# Mutations in an antibody Fv modeled against an Asgard Roadblock/LAMTOR2 protein

The antibody covers a surface formed by the N-terminal and C-terminal helices of a Roadblock/LAMTOR2 domain-containing protein from the Asgard group, where charged side chains surround exposed hydrophobic ones. All complexes here are computed models, and all binding outcomes are predictions rather than measurements.

Target sequence: MNNESINVTAEKLLQELMEKAGASDIVLTTEEGLPCCSVHEHKGSINVEGTAAMLIDTIRSISSLLALQSIDSQDNFRHMNIRTEQGSLLICRSDHFTMALKFKGQKARRAGLATQSAKRYLDEIEELFRIFF

Starting Fv: VH: EVQLVQSGRGLVRPGGSLRLSCAASGFSFSVYPMSWVRQGPGMGLEWVSTINDDGDETYYVDSVKGRFTISRDNSKDTLFLHMTSLRAEDTAVYYCAKLLVGNSGEALATSWGQGTLVTVSS VL: DIVMTQSPSTLSASVGDRVTITCRASQSIGNELAWYQQKPGKAPKLLMYKASNLYTGVPSRFSGSGSGTEFTLTISSLQTDDFATYYCQKSYIDTSTFGPGTKVEIK

Here is the predicted structure of the unmutated complex.
Amino acid sequence: MNNESINVTAEKLLQELMEKAGASDIVLTTEEGLPCCSVHEHKGSINVEGTAAMLIDTIRSISSLLALQSIDSQDNFRHMNIRTEQGSLLICRSDHFTMALKFKGQKARRAGLATQSAKRYLDEIEELFRIFF
Amino acid sequence: EVQLVQSGRGLVRPGGSLRLSCAASGFSFSVYPMSWVRQGPGMGLEWVSTINDDGDETYYVDSVKGRFTISRDNSKDTLFLHMTSLRAEDTAVYYCAKLLVGNSGEALATSWGQGTLVTVSS
Amino acid sequence: DIVMTQSPSTLSASVGDRVTITCRASQSIGNELAWYQQKPGKAPKLLMYKASNLYTGVPSRFSGSGSGTEFTLTISSLQTDDFATYYCQKSYIDTSTFGPGTKVEIK
């Protein structure tokens, strides 16, 4: 299938990031909320399609919140680190993709340190898809 | 920032050997194919060799087959070109390059090293 | 084997000129053509891919066109930074061929 090499390359990039950053799961989605690929420490640990769909709702909710704070409604977040009692969710955006990184346990305290790495991997993914799709 | 830093320059006599290296940083070296491209004095660019991401497929221009070996060490993010039986016509600046490869096999050199001069002279 | 040719081999131009460089392939390559820019003493840089797409960071005064066997690179208003040698390339993972280059010099 003509798209398999590009998708395999994207999965290798996500796998390397997961290992380096200490994430338990990474989901990559389009700006339209369609999952592109995902990597996991344990298969089936998260709902990938549900995550992708809810990232669009998150983007819309943040736009609404920014408007209530008198911030330009055309603005939105570049990244968010959501700390919970059990873990963290780091969400990073590029021009065409949104990446959600899940962290559990002790590694959740360091999730914010992964922001620069996640951005670099998003840049590699953007280049790969822009050139060949 | 993507960087390819080359080392291993040389003046060698015909029939001699030399090993070039290219150290990568700022990108995920192990997921991309790499190539060597050379340029003789006052000459155009000539593709020399390509190696795939895990190093088990290699390709060469006919003029260097059997004399040059491309290799990589993904644990050290380093690309190599081992050159043997060197000839005067191998005199060139040698560049390493990072490739992006599409599903059709189209390859684009998106980042280049600074070049290494190799001079083969009596 | 695919042979790539370029014309002209050398071109003299002034700042502000419109410059056109031609690349021809000995057999059809679809749109799988890249352009590289090289300044003296420097490594080449990717300028364009798939015949007509600008690579990241390339100024919009550069444009490309063509398919099949004939391709052009155009600089709409030449700047001092554009005096360089330009190479077309057909490249596949297992083989690659560059054109002989077109040198753009100050008049």

Heavy- and light-chain residues carry the prefixes H: and L:, and unprefixed residues belong to the target. Numbering is sequential along each chain. Each mutant is made from, and compared with, the best design so far, called the parent.

## 1. L:Y55L

L:Tyr55, in CDR-L2, hydrogen-bonds to Glu127 and rests against Glu127 and Ile131. As a result of L:Y55L, predicted affinity is lost, and the parent stays. The mutant's placement is too uncertain to assign contacts. Leucine cannot make the hydrogen bond, and its shape may fit poorly here.

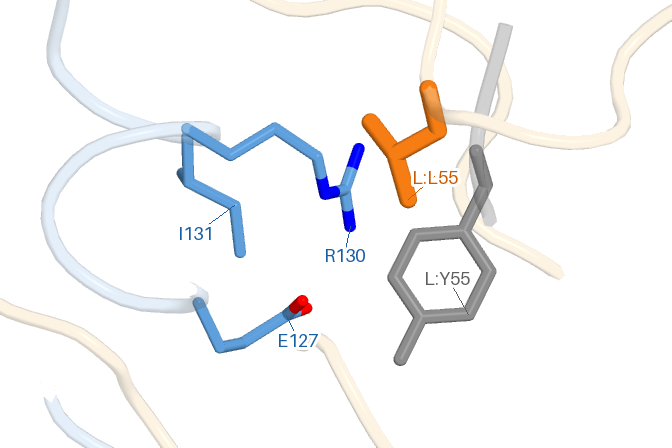
L:Y55L near Glu127, Arg130 and Ile131, with the old side chain gray, the new one orange and target residues blue. Each close-up shows one of several predicted models, with close polar atoms joined by dashes; only those that persist from model to model count as bonds in the text.

## 2. L:Y49V

The framework residue L:Tyr49 lies against Ile131. Modeled here is L:Y49V, which appears to enhance binding and becomes the parent. Valine makes no lasting target contact, and L:Tyr55 stops packing against Glu127. However, H:Val101 gains a backbone hydrogen bond to Ser5, and H:Asn103 meets Glu4. Removing the ring may let CDR-H3 settle against the target's N-terminus.

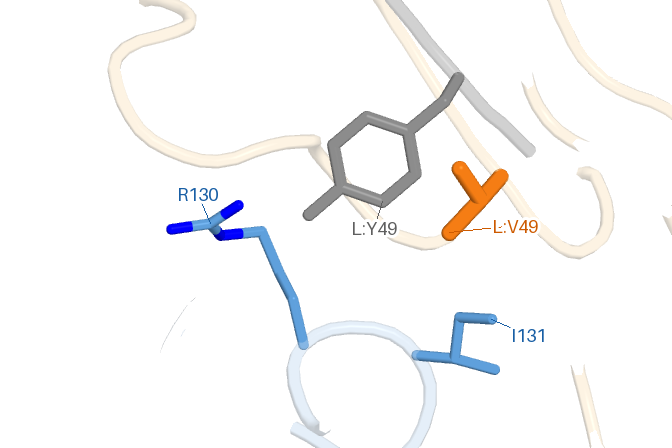
L:Y49V near Arg130 and Ile131.

## 3. H:V31K and H:V101P

H:Val31, in CDR-H1, contacts Thr9, Lys12 and Leu13, while H:Val101, in CDR-H3, bonds to Ser5 through its backbone. All told, the double mutant is predicted to bind far more weakly and is discarded. No reliable binding mode emerges. Lysine brings positive charge near Lys12, and proline removes a backbone NH, so either could be responsible.

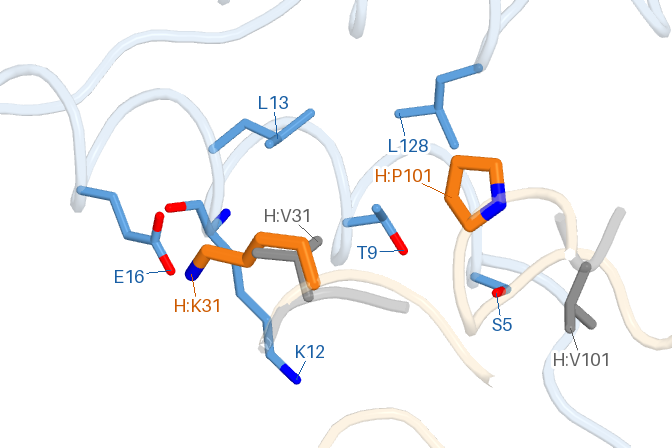
H:V31K and H:V101P laid onto the parent's pose, near Ser5, Thr9, Lys12 and Leu13.

## 4. H:V31L

This mutation lengthens H:Val31, which sits against Thr9, Lys12 and Leu13. What it does to predicted binding is reduce it sharply, so the parent is retained. The model cannot place the mutant with confidence. Since leucine is also hydrophobic, the problem is probably size or shape.

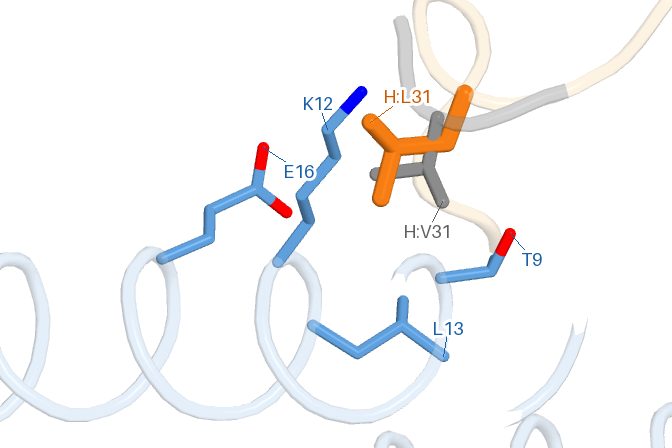
H:V31L near Thr9, Lys12, Leu13 and Glu16.

## 5. H:V101T

H:Val101 holds Ser5 by a backbone hydrogen bond. Per the model, H:V101T probably lowers affinity greatly, and it is dropped. The resulting pose is uncertain. Threonine has a similar shape and the same backbone groups, so the contacts do not explain the loss. Its hydroxyl may disturb the loop.

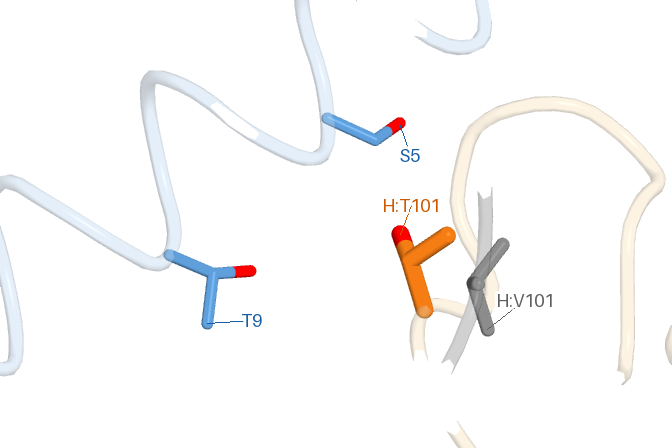
H:V101T near Ser5 and Thr9.

## 6. H:N103Q

H:Asn103, in CDR-H3, nestles against Asn3, Glu4 and Ile6 and hydrogen-bonds to the backbone of Ser5 and Ile6. With H:N103Q, predicted affinity falls, and the parent stands. No dependable pose is found. Glutamine keeps the amide, but its extra methylene probably carries that group past its backbone partners.

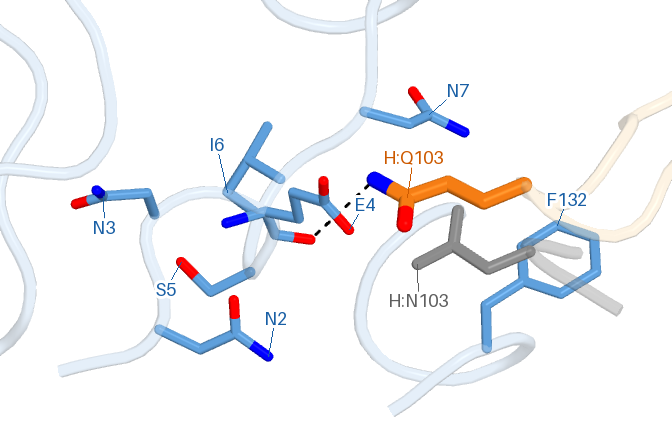
H:N103Q beside the target segment from Asn2 to Asn7.

## 7. H:E57K

H:Glu57, in CDR-H2, has no persistent target contact. The charge reversal H:E57K appears in the model to enhance binding and is carried forward. Lysine also stays clear of the target. Elsewhere, H:Ser28 gains a hydrogen bond to Glu124, and H:Leu108 leaves Ile131. The benefit is presumably indirect, perhaps through long-range electrostatics or loop positioning.

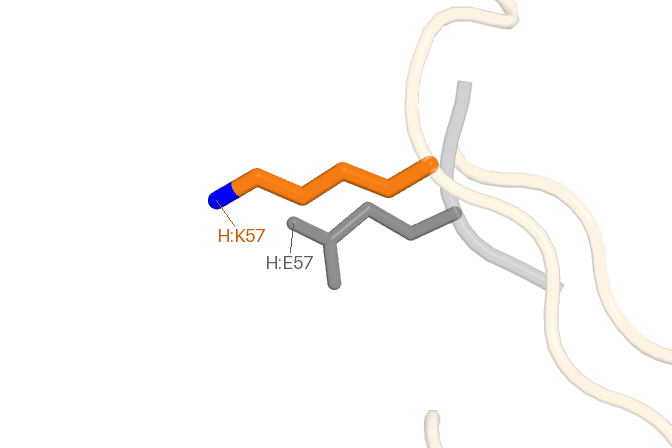
H:E57K, with no target residue close enough to be drawn.

## 8. H:L100P and L:K50Q

H:Leu100, in CDR-H3, packs against Glu127, Ile131 and Phe132, whereas L:Lys50, in CDR-L2, only grazes the latter two. Overall, this mutant is expected to bind much more weakly and is set aside. Its position on the target is unresolved. Proline could both shrink a hydrophobic contact and bend the loop, but the two mutations cannot be separated.

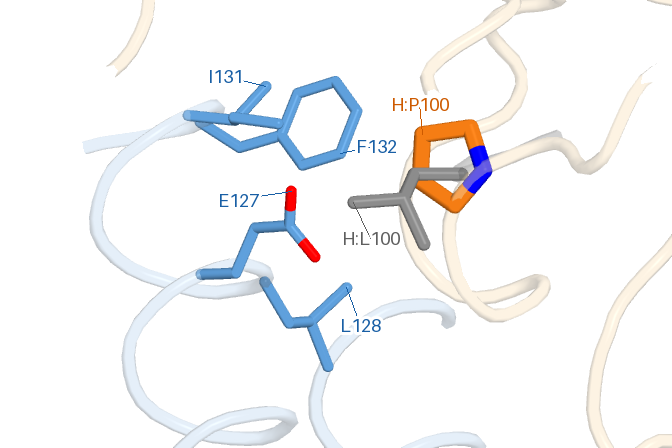
H:L100P laid onto the parent's pose, near Glu127, Leu128, Ile131 and Phe132.

## 9. H:V31K

H:Val31, now contacting Lys12 and Leu13, is changed to lysine without a second mutation. Relative to the parent, predicted binding is severely reduced, and the mutation is not kept. The complex has no well-defined arrangement. Repulsion from Lys12 may contribute, but the similar result with leucine suggests that longer side chains fit badly regardless of charge.

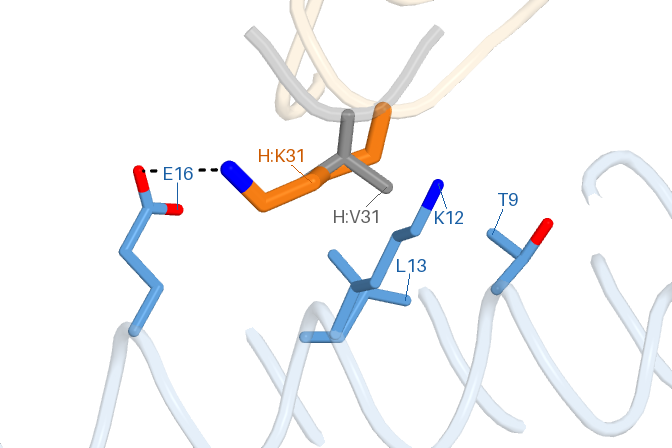
H:V31K near Thr9, Lys12, Leu13 and Glu16.

## 10. H:F27S and H:N103I

H:Phe27, in CDR-H1, just brushes Glu124, while H:Asn103 lies along Asn3, Glu4 and Ile6 and bonds to the backbone of Ser5 and Ile6. According to the model, the pair probably lowers affinity steeply, leaving the parent in place. No trustworthy pose results. Isoleucine lacks the hydrogen-bonding amide, and losing the phenyl ring may loosen CDR-H1, so neither mutation can be singled out.

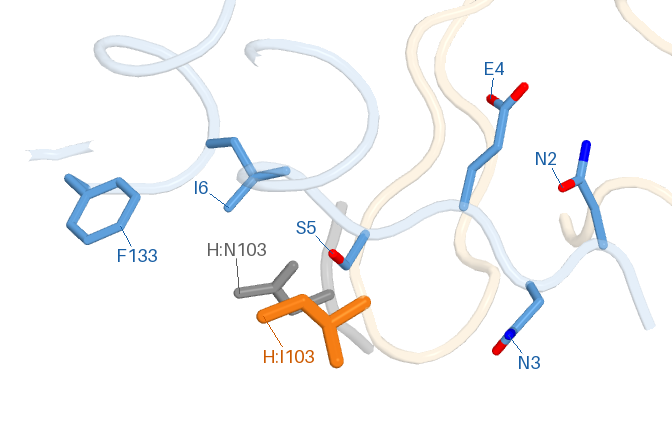
H:N103I near Asn3, Glu4, Ser5, Ile6 and Phe133.

## 11. L:Y92N

L:Tyr92, in CDR-L3, makes no steady contact with the target. With L:Y92N, predicted affinity is neither appreciably gained nor lost, and the parent is unchanged. Asparagine likewise finds no partner, consistent with a position outside the interface.

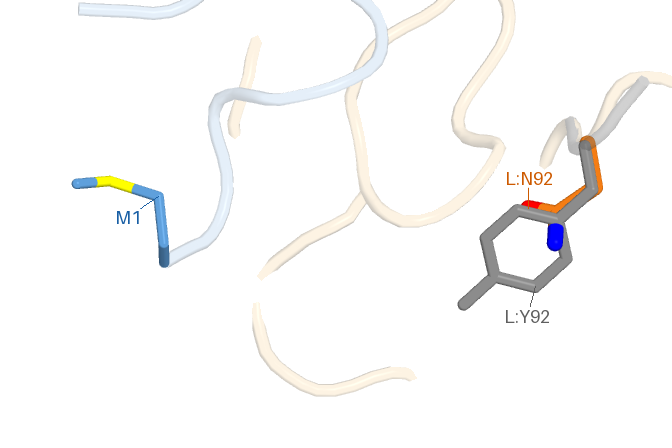
L:Y92N near Met1.

## 12. L:Y55I

In the current parent, L:Tyr55 hydrogen-bonds to Glu127 and contacts Ile131. The mutation modeled is L:Y55I, which appears to strengthen binding and is adopted. Isoleucine gives up the hydrogen bond but stays against Ile131, while H:Thr110 gains contact with Ile131 and L:Thr56 packs against Arg130. The hydroxyl therefore seems dispensable. Isoleucine's β-branching may fit better than leucine did, although leucine was tried in a different parent.

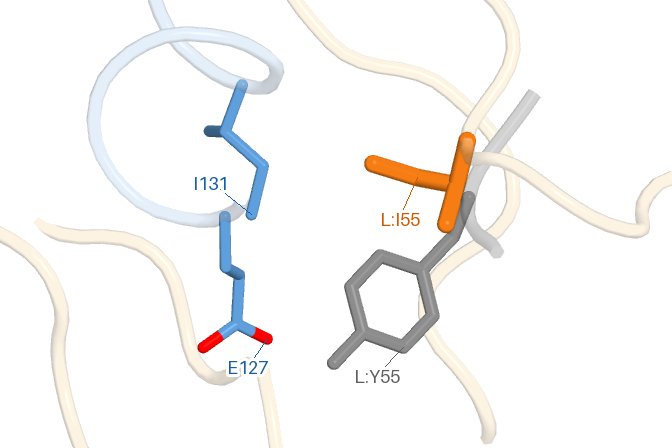
L:Y55I near Glu127 and Ile131.

## 13. H:Y32L

H:Tyr32, in CDR-H1, leans on Glu124 and hydrogen-bonds to it. On balance, the H:Y32L mutant is predicted to bind about as well as the parent and does not replace it. Leucine leaves Glu124 and only skims Thr9, and H:Leu100 loses contact with Ile131. The tyrosine's hydrogen bond apparently adds little overall.

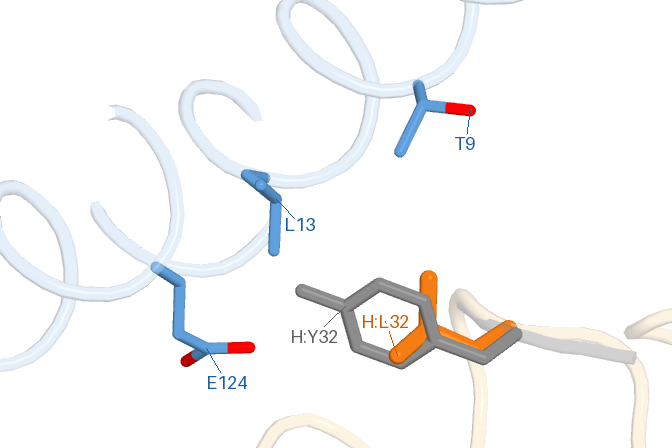
H:Y32L near Thr9, Leu13 and Glu124.

## 14. H:G26E and H:Y32L

H:Gly26, in CDR-H1, makes slight contact with Arg120, and H:Tyr32 again engages Glu124. The effect of this pair on predicted binding is to improve it, and both mutations enter the parent. H:Leu32 behaves as before, H:Leu100 again leaves Ile131, and H:Asn103 adds a backbone-to-backbone hydrogen bond with Asn3. Because H:Y32L alone is neutral, the gain points to H:G26E, at least in this combination. Glutamate may be attracted to Arg120, though their contact remains marginal and no salt bridge appears.

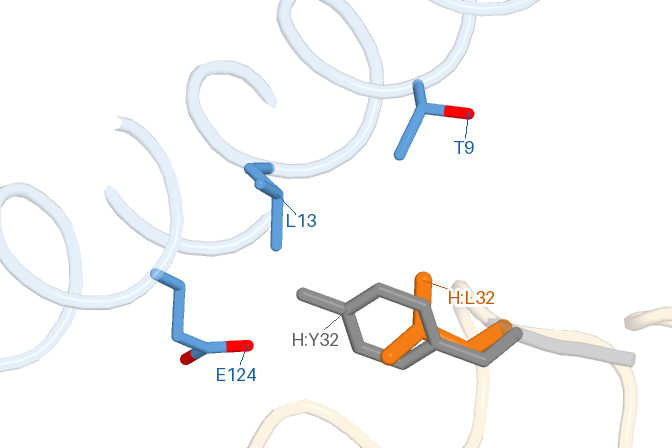
H:Y32L, in the double mutant, near Thr9, Leu13 and Glu124.

## 15. H:S28T and H:N103Q

H:Ser28, in CDR-H1, hydrogen-bonds to Glu16 and Glu124, and H:Asn103 bonds to the backbone of Asn3, Ser5 and Ile6. In the model, this pair probably lowers affinity by a wide margin, and it is discarded. H:Thr28 keeps its bonds to Glu124 and meets Leu13 but loses Glu16. H:Gln103 loses its hydrogen bonds and merely grazes Asn3 and Ser5. Glutamine's earlier result makes it a likely contributor, though threonine may add to the loss.

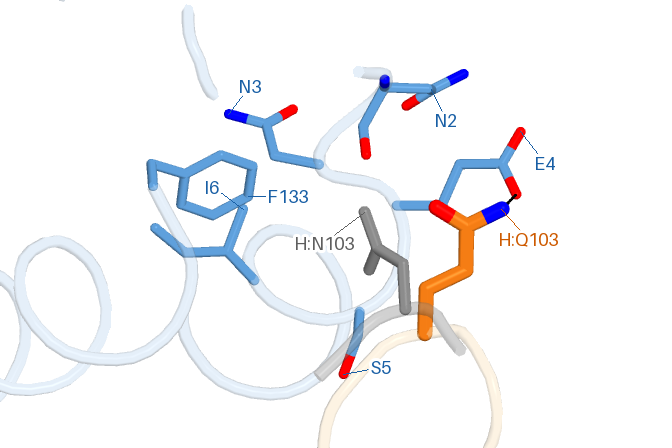
H:N103Q beside residues Asn2 to Ile6 and Phe133.

## 16. H:L100S

H:Leu100 now sits against Glu127, Leu128 and Phe132. As a result of H:L100S, much predicted affinity is lost, and the parent is kept. Serine retains only Phe132, H:Thr110 shifts from Ile131 to Glu127, and H:Asn103 loses its Glu4 contact and its backbone bond with Asn3. A small polar residue probably leaves this hydrophobic patch underfilled and unsettles CDR-H3.

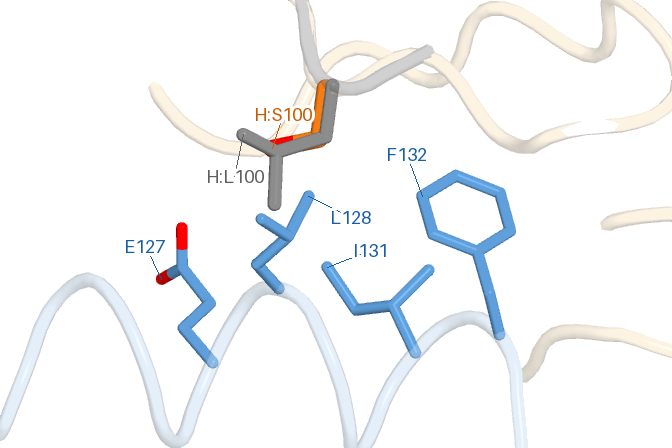
H:L100S near Glu127, Leu128, Ile131 and Phe132.

## 17. H:L32T

H:Leu32 has only a glancing contact with Thr9. When modeled, H:L32T appears to impair binding severely and is not adopted. Threonine makes no stable target contact. H:Leu100 regains Ile131, but H:Thr110 loses it, and H:Asn103 loses its Glu4 contact and its backbone bond with Asn3. Since tyrosine and leucine both serve here, hydrophobic bulk may be needed to support the neighboring loops.

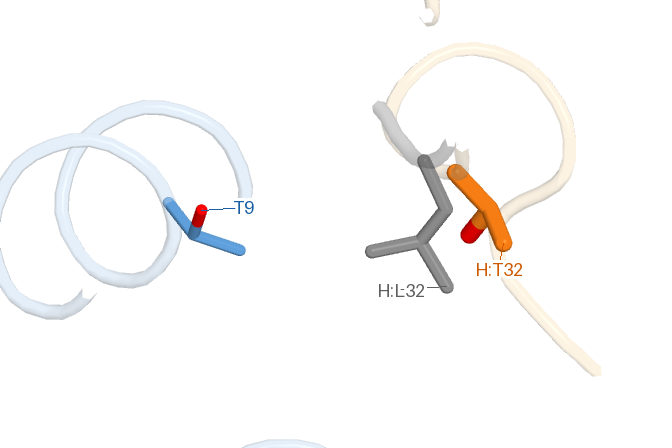
H:L32T near Thr9.

## What the predictions favor

The best design is mutant 14, carrying H:G26E, H:Y32L, H:E57K, L:Y49V and L:Y55I. Its interface is modeled with confidence, and it is predicted to bind far better than the starting Fv.

Final Fv: VH: EVQLVQSGRGLVRPGGSLRLSCAASEFSFSVLPMSWVRQGPGMGLEWVSTINDDGDKTYYVDSVKGRFTISRDNSKDTLFLHMTSLRAEDTAVYYCAKLLVGNSGEALATSWGQGTLVTVSS VL: DIVMTQSPSTLSASVGDRVTITCRASQSIGNELAWYQQKPGKAPKLLMVKASNLITGVPSRFSGSGSGTEFTLTISSLQTDDFATYYCQKSYIDTSTFGPGTKVEIK

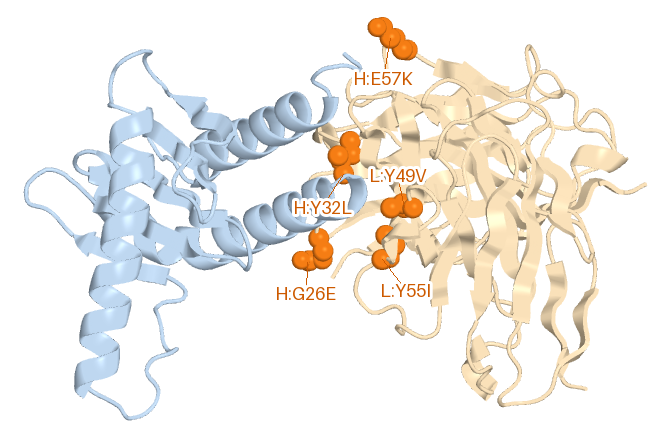
The final complex, with the target pale blue, the binder pale orange and side chains that differ from the start as orange spheres.

On the N-terminal side, the predictions favor a close fit: the short amide of H:Asn103 against the backbone of Ser5 and Ile6, valine at H:101, and compact H:Val31 against Lys12 and Leu13. On the C-terminal helix, they favor hydrophobic packing, with H:Leu100 on Leu128 and Phe132 and L:Ile55 on Ile131, supported by H:Leu108 and H:Thr110.

Polar contacts complete the modeled interface, although most are not tested individually. H:Asp53 pairs with Lys12 and H:Lys98 with Glu127, while H:Ser28 bonds to Glu16 and Glu124, H:Ser30 to Glu16, and L:Thr56 to Arg130. At the margins, the predictions favor valine at L:49, lysine at H:57 and glutamate at H:26 alongside H:Leu32.

They disfavor longer side chains at H:31 and H:103, small polar ones at H:32 and H:100, and even the similarly shaped threonine at H:101.